The target was UPF0235 protein MNODULE_06625 from Nitrospirota, possibly a single domain of it.

Target sequence: MESPFRPYKSGALLHLRVTPNASRDSIEGCVMGMLRLKLRAIPAEGTANAACIRYLSKLFSLPKSRLEIVRGEKFREKWIWFKEVDQSVLNQQLDKILQAAE

Starting nanobody (VHH), numbered sequentially along the chain: EVQLVESGGGLVQPGGSLRLSCTASGMTIDDYNLGWYRQAPGNQRELAATIYDDGSTYYADSVKGRFTISRDKNTVYLQMNSLKPEDTAVYYCHLWYFTDYSEIAEYWGQGTQVTVSS

In silico complex, binder last:
Amino acid sequence: MESPFRPYKSGALLHLRVTPNASRDSIEGCVMGMLRLKLRAIPAEGTANAACIRYLSKLFSLPKSRLEIVRGEKFREKWIWFKEVDQSVLNQQLDKILQAAE
Amino acid sequence: EVQLVESGGGLVQPGGSLRLSCTASGMTIDDYNLGWYRQAPGNQRELAATIYDDGSTYYADSVKGRFTISRDKNTVYLQMNSLKPEDTAVYYCHLWYFTDYSEIAEYWGQGTQVTVSS
Repeated sequence: MESPFRPYKSGALLHLRVTPNASRDSIEGCVMGMLRLKLRAIPAEGTANAACIRYLSKLFSLPKSRLEIVRGEKFREKWIWFKEVDQSVLNQQLDKILQAAE
Repeated sequence: EVQLVESGGGLVQPGGSLRLSCTASGMTIDDYNLGWYRQAPGNQRELAATIYDDGSTYYADSVKGRFTISRDKNTVYLQMNSLKPEDTAVYYCHLWYFTDYSEIAEYWGQGTQVTVSS
């Protein structure tokens, strides 16, 4: 499985696709190097973005201030900067998260 | 449309130095991220160094302090000092940037061989 993380400055970028207006917040897997999430938040751009950051913060146990949307504020496909954390740590965390969700 | 032309690879003794160059065809603007990946036989391609669009740099731990990435206009350089046999690999120039709609455009050079051998 190709990782959705790539190195970026002092951390990593996550390649993400969000489906809003879902019945629950859930991680749907990683396809072709892109992590897929469903979020209960409505598709209003500010609401879905805030929910996305909160959910990722919870999933990876990182403060919201360590997460920044660098591209895709208006789109379902987003790039999120995970600041000051190694890609290898994030890959290990993601593997555990994906195993638990299956 | 970007094409990457690499040069500077070769054979060098341990402790030696090489300077890799990669020139992008057309104007490479300061908004691009430019880097060098390397791949030794039997290994996965790994990032060695990147210079980002804001001028900041990243180095893999294995090369930190020995390699220096820089750019001048449309050319990115990798100065490789204190070379070790473990640095033997094909080195690939990599250029990437965000497009308008949260897509990444990226380009790869053909690779240049660096061999560190006594």

All structures and binding effects described here were computed rather than measured.

The first step was F98V, in the binder's CDR3, and it was predicted to be harmful for binding to the target. F98 had rested against the target's L13, V70, R71 and W79, whereas the valine variant could not be placed on the target with confidence. Valine is hydrophobic too, but probably too short to span this patch as an aromatic ring can. The starting design remained the parent.

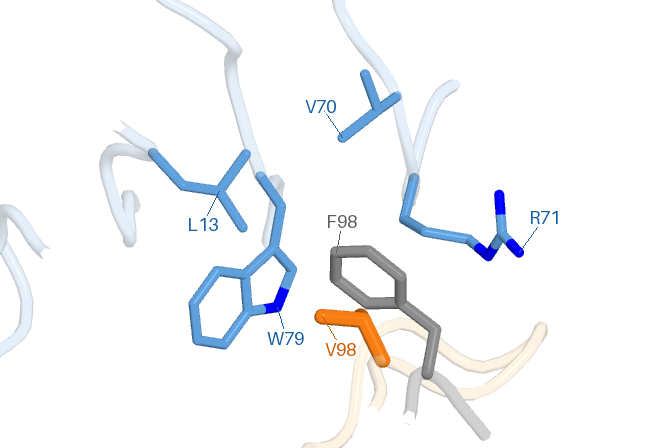
The F98V edit beside target residues L13, V70, R71 and W79, with the old side chain in gray, the new one in orange and the target's residues in blue. Throughout, dashed lines are the polar contacts of just the one model drawn; the text goes by what most predictions agree on, which may be fewer bonds.

The binder with S102Y, also in CDR3, was a predicted hit comparable to the parent. Serine and tyrosine both hydrogen-bonded to the target's W79 through their backbone, and the ring added packing on the target's F75 and E77. Elsewhere, binder W96 gained contact with target R6 while binder I104 lost it. The extra contacts brought no net benefit, and the edit was not kept.

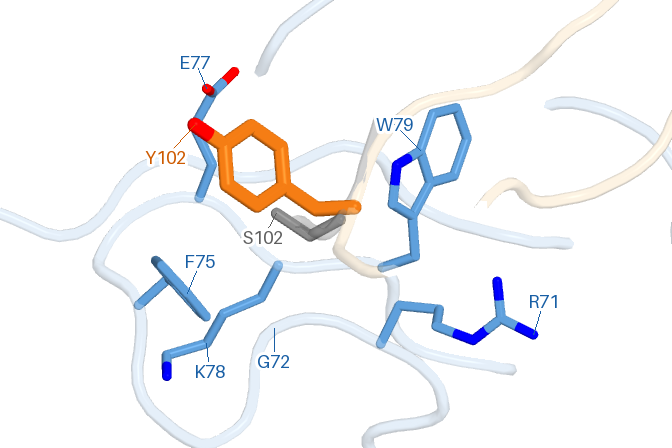
S102Y, with target residues including F75, E77 and W79.

N33H, in CDR1, appeared to improve binding in the model. The asparagine had made no lasting contact, and the histidine only grazed the target's Y8, but binder D53 gained a salt bridge with target K9. The benefit may therefore have been indirect, arising from how the neighboring CDR2 sat against the target. This variant became the parent.

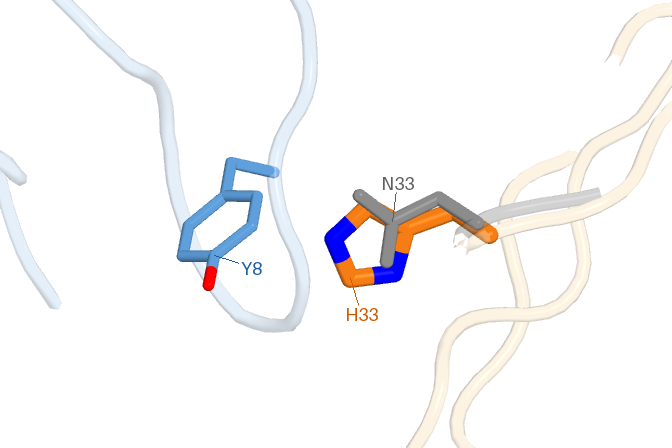
N33H, with target residue Y8.

The Y52S variant, edited in CDR2, was predicted to bind more tightly than the parent. The tyrosine had lain against the target's Y8 and K9 and hydrogen-bonded to the backbone of P7. The serine touched K9 and bonded to that residue's backbone instead. Binder D54 lost its salt bridge with K9, but binder T50, S56 and Y58 gained contacts with target P7, K9 and D86, respectively. Removing the bulky ring plausibly let more of CDR2 settle onto the target. The edit was carried forward with N33H.

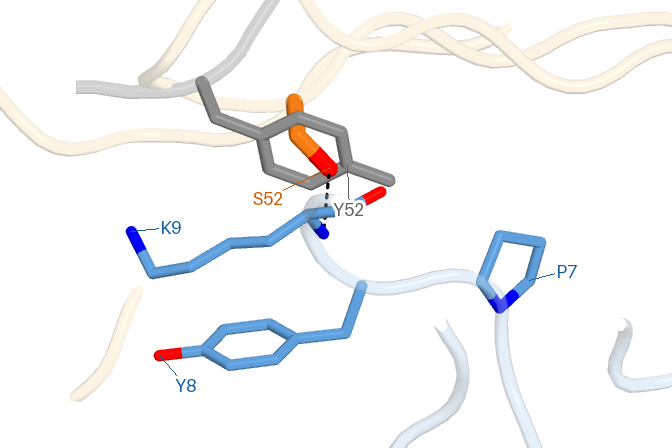
Y52S, with target residues P7, Y8 and K9.

For modelled binding, S56T in CDR2 was harmful. Threonine leaned on the target's K9 just as serine had, but binder T50 lost its contact with target P7. The added methyl group may have nudged a closely fitted loop out of position. S56 was retained.

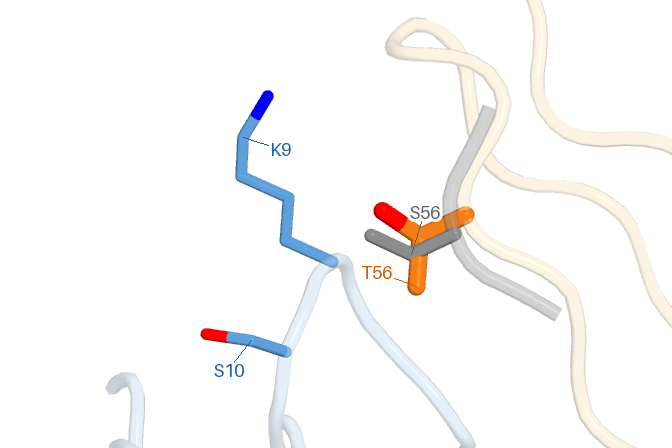
S56T, with target residues K9 and S10.

The binder with D54K, in the same loop, was a far weaker predicted hit than the parent. The aspartate had sat against the target's K9, and with lysine no reliable complex emerged. The edit put a longer, positively charged side chain beside a target lysine, so both repulsion and size could have contributed. It was discarded.

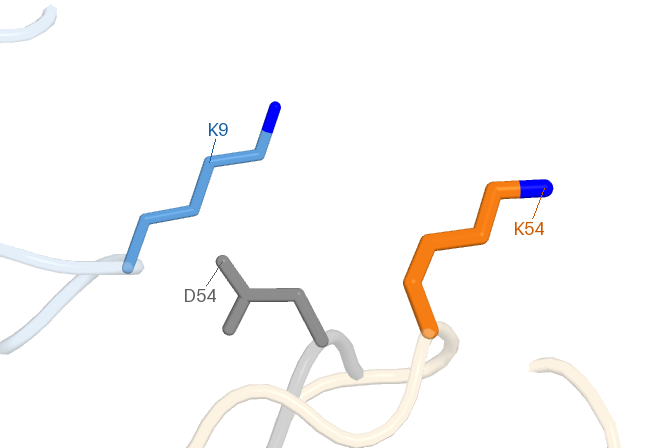
D54K, with target residue K9.

W96E, in CDR3, appeared to impair predicted binding severely. The tryptophan had covered the target's R6, Y8 and L13, while the glutamate variant had no dependable binding position. Although glutamate could in principle pair with R6, it presumably could not replace a broad ring against tyrosine and leucine. The parent kept W96.

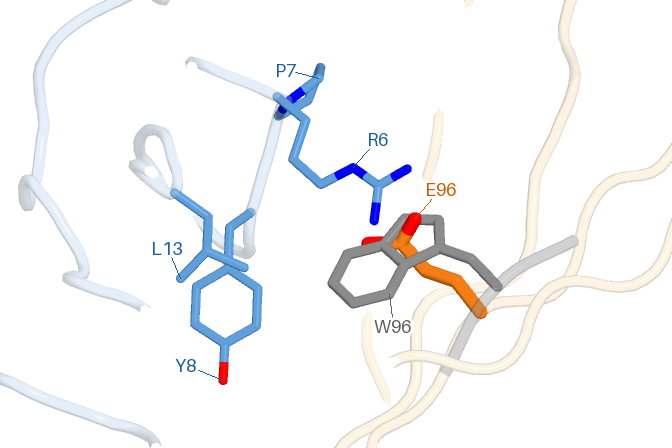
W96E, with target residues R6, P7, Y8 and L13.

The S52R variant was expected to bind far less tightly than the parent. Serine had fitted against the target's K9 and hydrogen-bonded to its backbone, but arginine left the placement of the binder uncertain. Together with the earlier gain on replacing tyrosine, this suggested that position 52 suited a small side chain, and a positive charge near K9 may have made matters worse. S52 stayed.

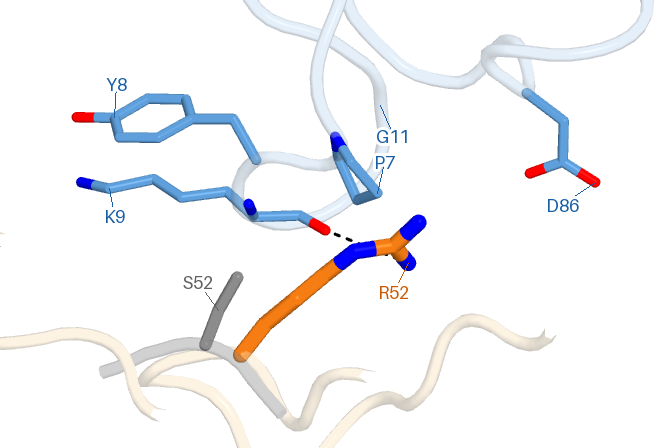
S52R, with target residues including P7, Y8 and K9.

For predicted binding, E103W in CDR3 was inconsequential. The glutamate had only brushed the target's W79, and the tryptophan found no consistent partner. A large hydrophobic ring seemed to offer little at a position that hardly engaged the target, and the parent was unchanged.

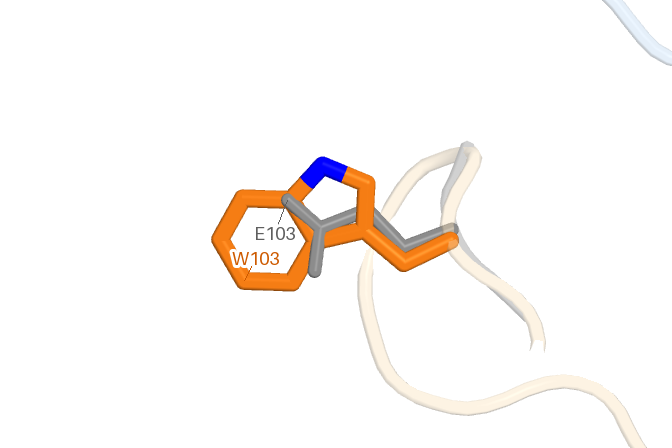
E103W, with no target residue near enough to be drawn.

The binder with D54E came out as a much weaker hit than the parent in the prediction. Where aspartate had contacted the target's K9, glutamate gave no trustworthy arrangement of the two proteins. This edit preserved the negative charge, so charge alone could not explain both results at position 54. Lysine and glutamate are each longer than aspartate, which pointed to a need for its compact shape. D54 was retained.

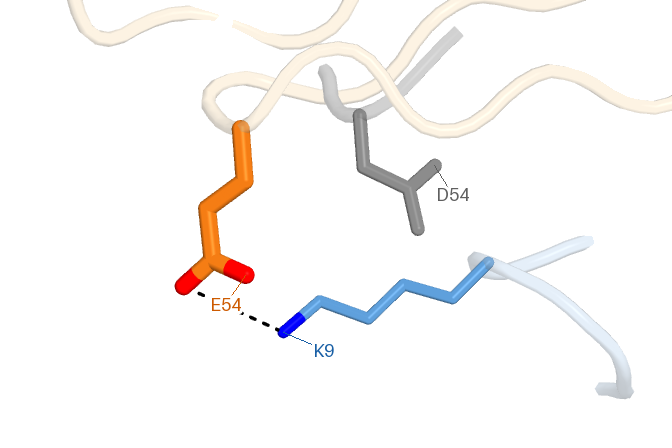
D54E, with target residue K9.

Y58H, in CDR2, appeared to strengthen computed binding. The tyrosine had touched the target's P7, D86 and Q87 and hydrogen-bonded to Q87. The smaller histidine ring kept only the contact with P7. The contacts did not explain the gain, though the result suggested that those with D86 and Q87 were dispensable. The edit joined N33H and Y52S in the new parent.

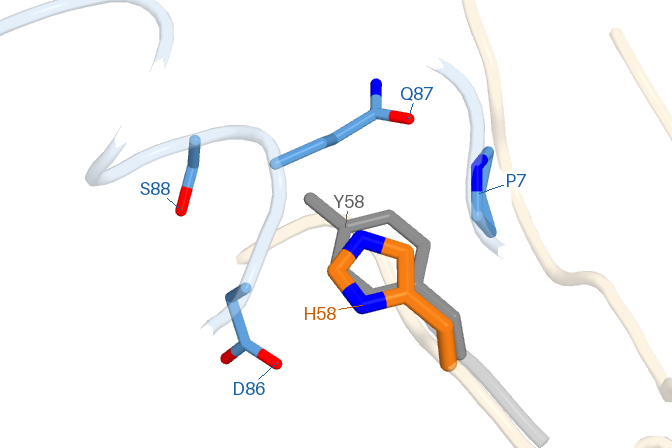
Y58H, with target residues including P7, D86 and Q87.

The S102Y variant of this updated parent was predicted to bind about as tightly as the parent itself. As before, the backbone hydrogen bond to the target's W79 survived, and the tyrosine reached the target's F75 and E77. A bond made by the backbone can tolerate different side chains, which may explain the similar result in both backgrounds. The serine stayed.

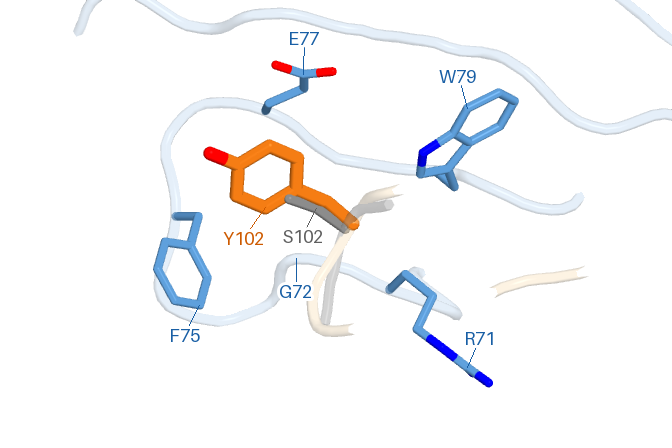
S102Y in the updated parent, with target residues including F75, E77 and W79.

For modelled binding, D100R in CDR3 made no real difference. The aspartate had made only glancing contact with the target's R71, and the arginine held no stable contact. Binder S102 gained packing on R71 but lost its backbone bond to target W79, and binder Y101 lost contact with target F75. This part of the loop seemed able to rearrange at little net cost, even with a reversed charge. The edit was not adopted.

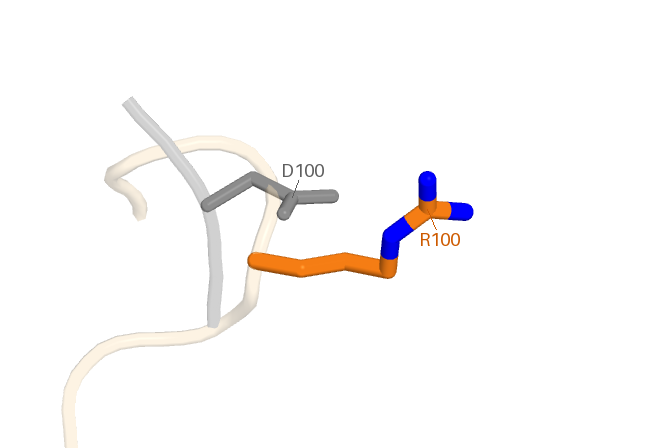
D100R, with no target residue within drawing range.

The binder with T50W, in CDR2, was a weaker predicted hit than the parent. Both threonine and tryptophan packed against the target's P7, so the contacts gave no clear reason. Aromatic rings often stack well on proline, but this one may have been too large for the space. T50 was kept.

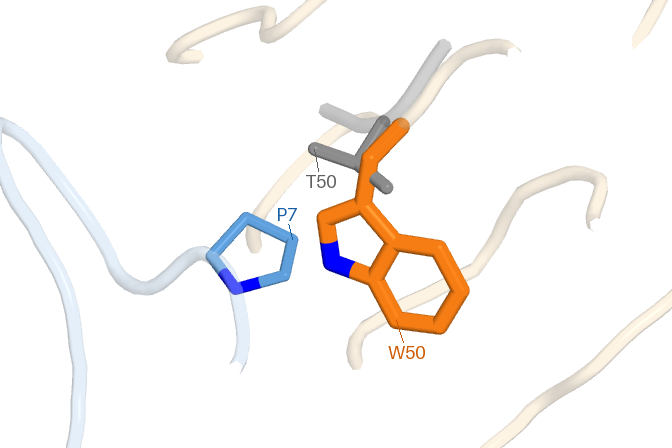
T50W, with target residue P7.

Y101R, in CDR3, appeared to have no appreciable effect on predicted binding. The tyrosine had lain against the target's F75 and formed a backbone-to-backbone hydrogen bond with G72, whereas the arginine had no persistent contact. Binder S102 again traded its bond to target W79 for packing on R71. As with D100R, the contacts in this stretch seemed replaceable. The parent stood.

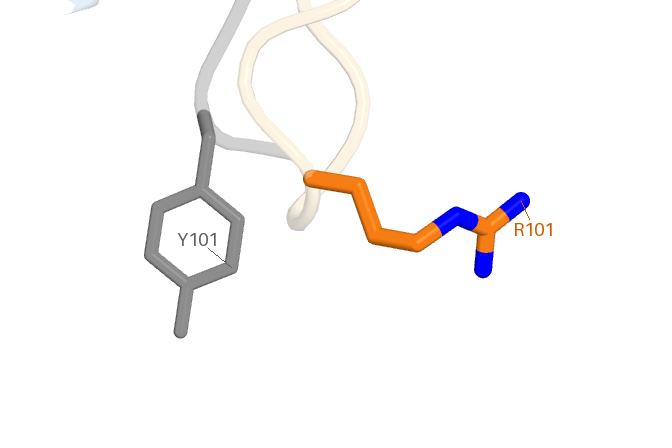
Y101R, with the old binder laid onto the new pose and no target residue near enough to be drawn.

The H94Q variant, edited at the base of CDR3, was expected to bind about as tightly as the parent. Histidine and glutamine both just skimmed the target's R6, so exchanging one polar side chain for another probably changed little. The edit was not carried forward.

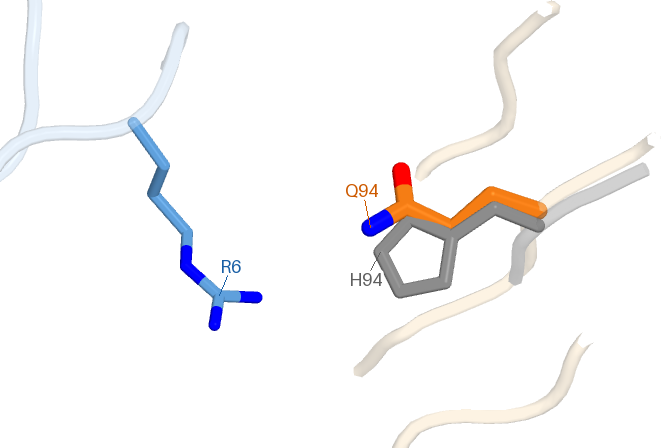
H94Q, with target residue R6.

The best design overall carried N33H, Y52S and Y58H. It was predicted to bind far better than the starting nanobody, and its interface was modelled with confidence.

Final sequence: EVQLVESGGGLVQPGGSLRLSCTASGMTIDDYHLGWYRQAPGNQRELAATISDDGSTHYADSVKGRFTISRDKNTVYLQMNSLKPEDTAVYYCHLWYFTDYSEIAEYWGQGTQVTVSS

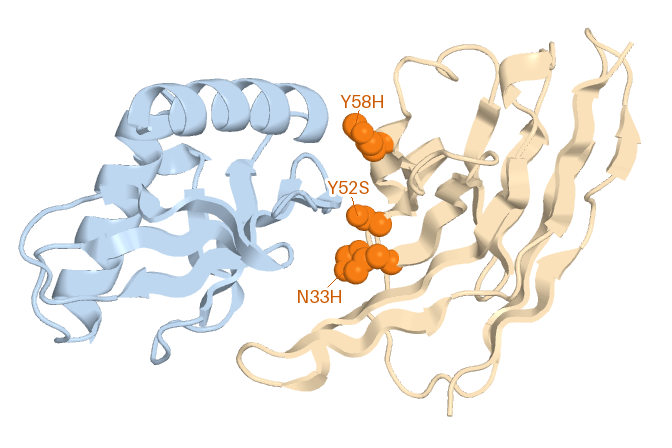
The whole final complex, with the target in pale blue, the binder in pale orange and the side chains that differ from the start as orange spheres.

Taken together, the predictions favored large aromatic side chains at binder positions 96 and 98. In the final model, W96 covered the target's R6, Y8 and L13, and F98 covered Y8, L13, V70, R71 and W79. Around them, binder I104 rested on target W79 and binder E106 formed a salt bridge with target R6, though neither was tested by an edit.

Along the target's P7 to K9, the predictions favored a close fit of mostly compact, polar side chains. Binder T50 and H58 met P7, as did the untested framework residue L47, and H33 lay against Y8. Target K9 was surrounded by the binder's S52, which hydrogen-bonded to its backbone, D53, which formed a salt bridge, and D54 and S56, which packed against it.

The changes to avoid, by these predictions, were replacing the rings at 96 and 98 with smaller or charged side chains and adding bulk at 50, 52, 54 or 56, even by a single carbon. Positions 94 and 100 to 103 tolerated the edits tried but gained nothing from them. The modelled target rewarded aromatic cover around L13 and a snug fit around K9 more than added contacts at the edges.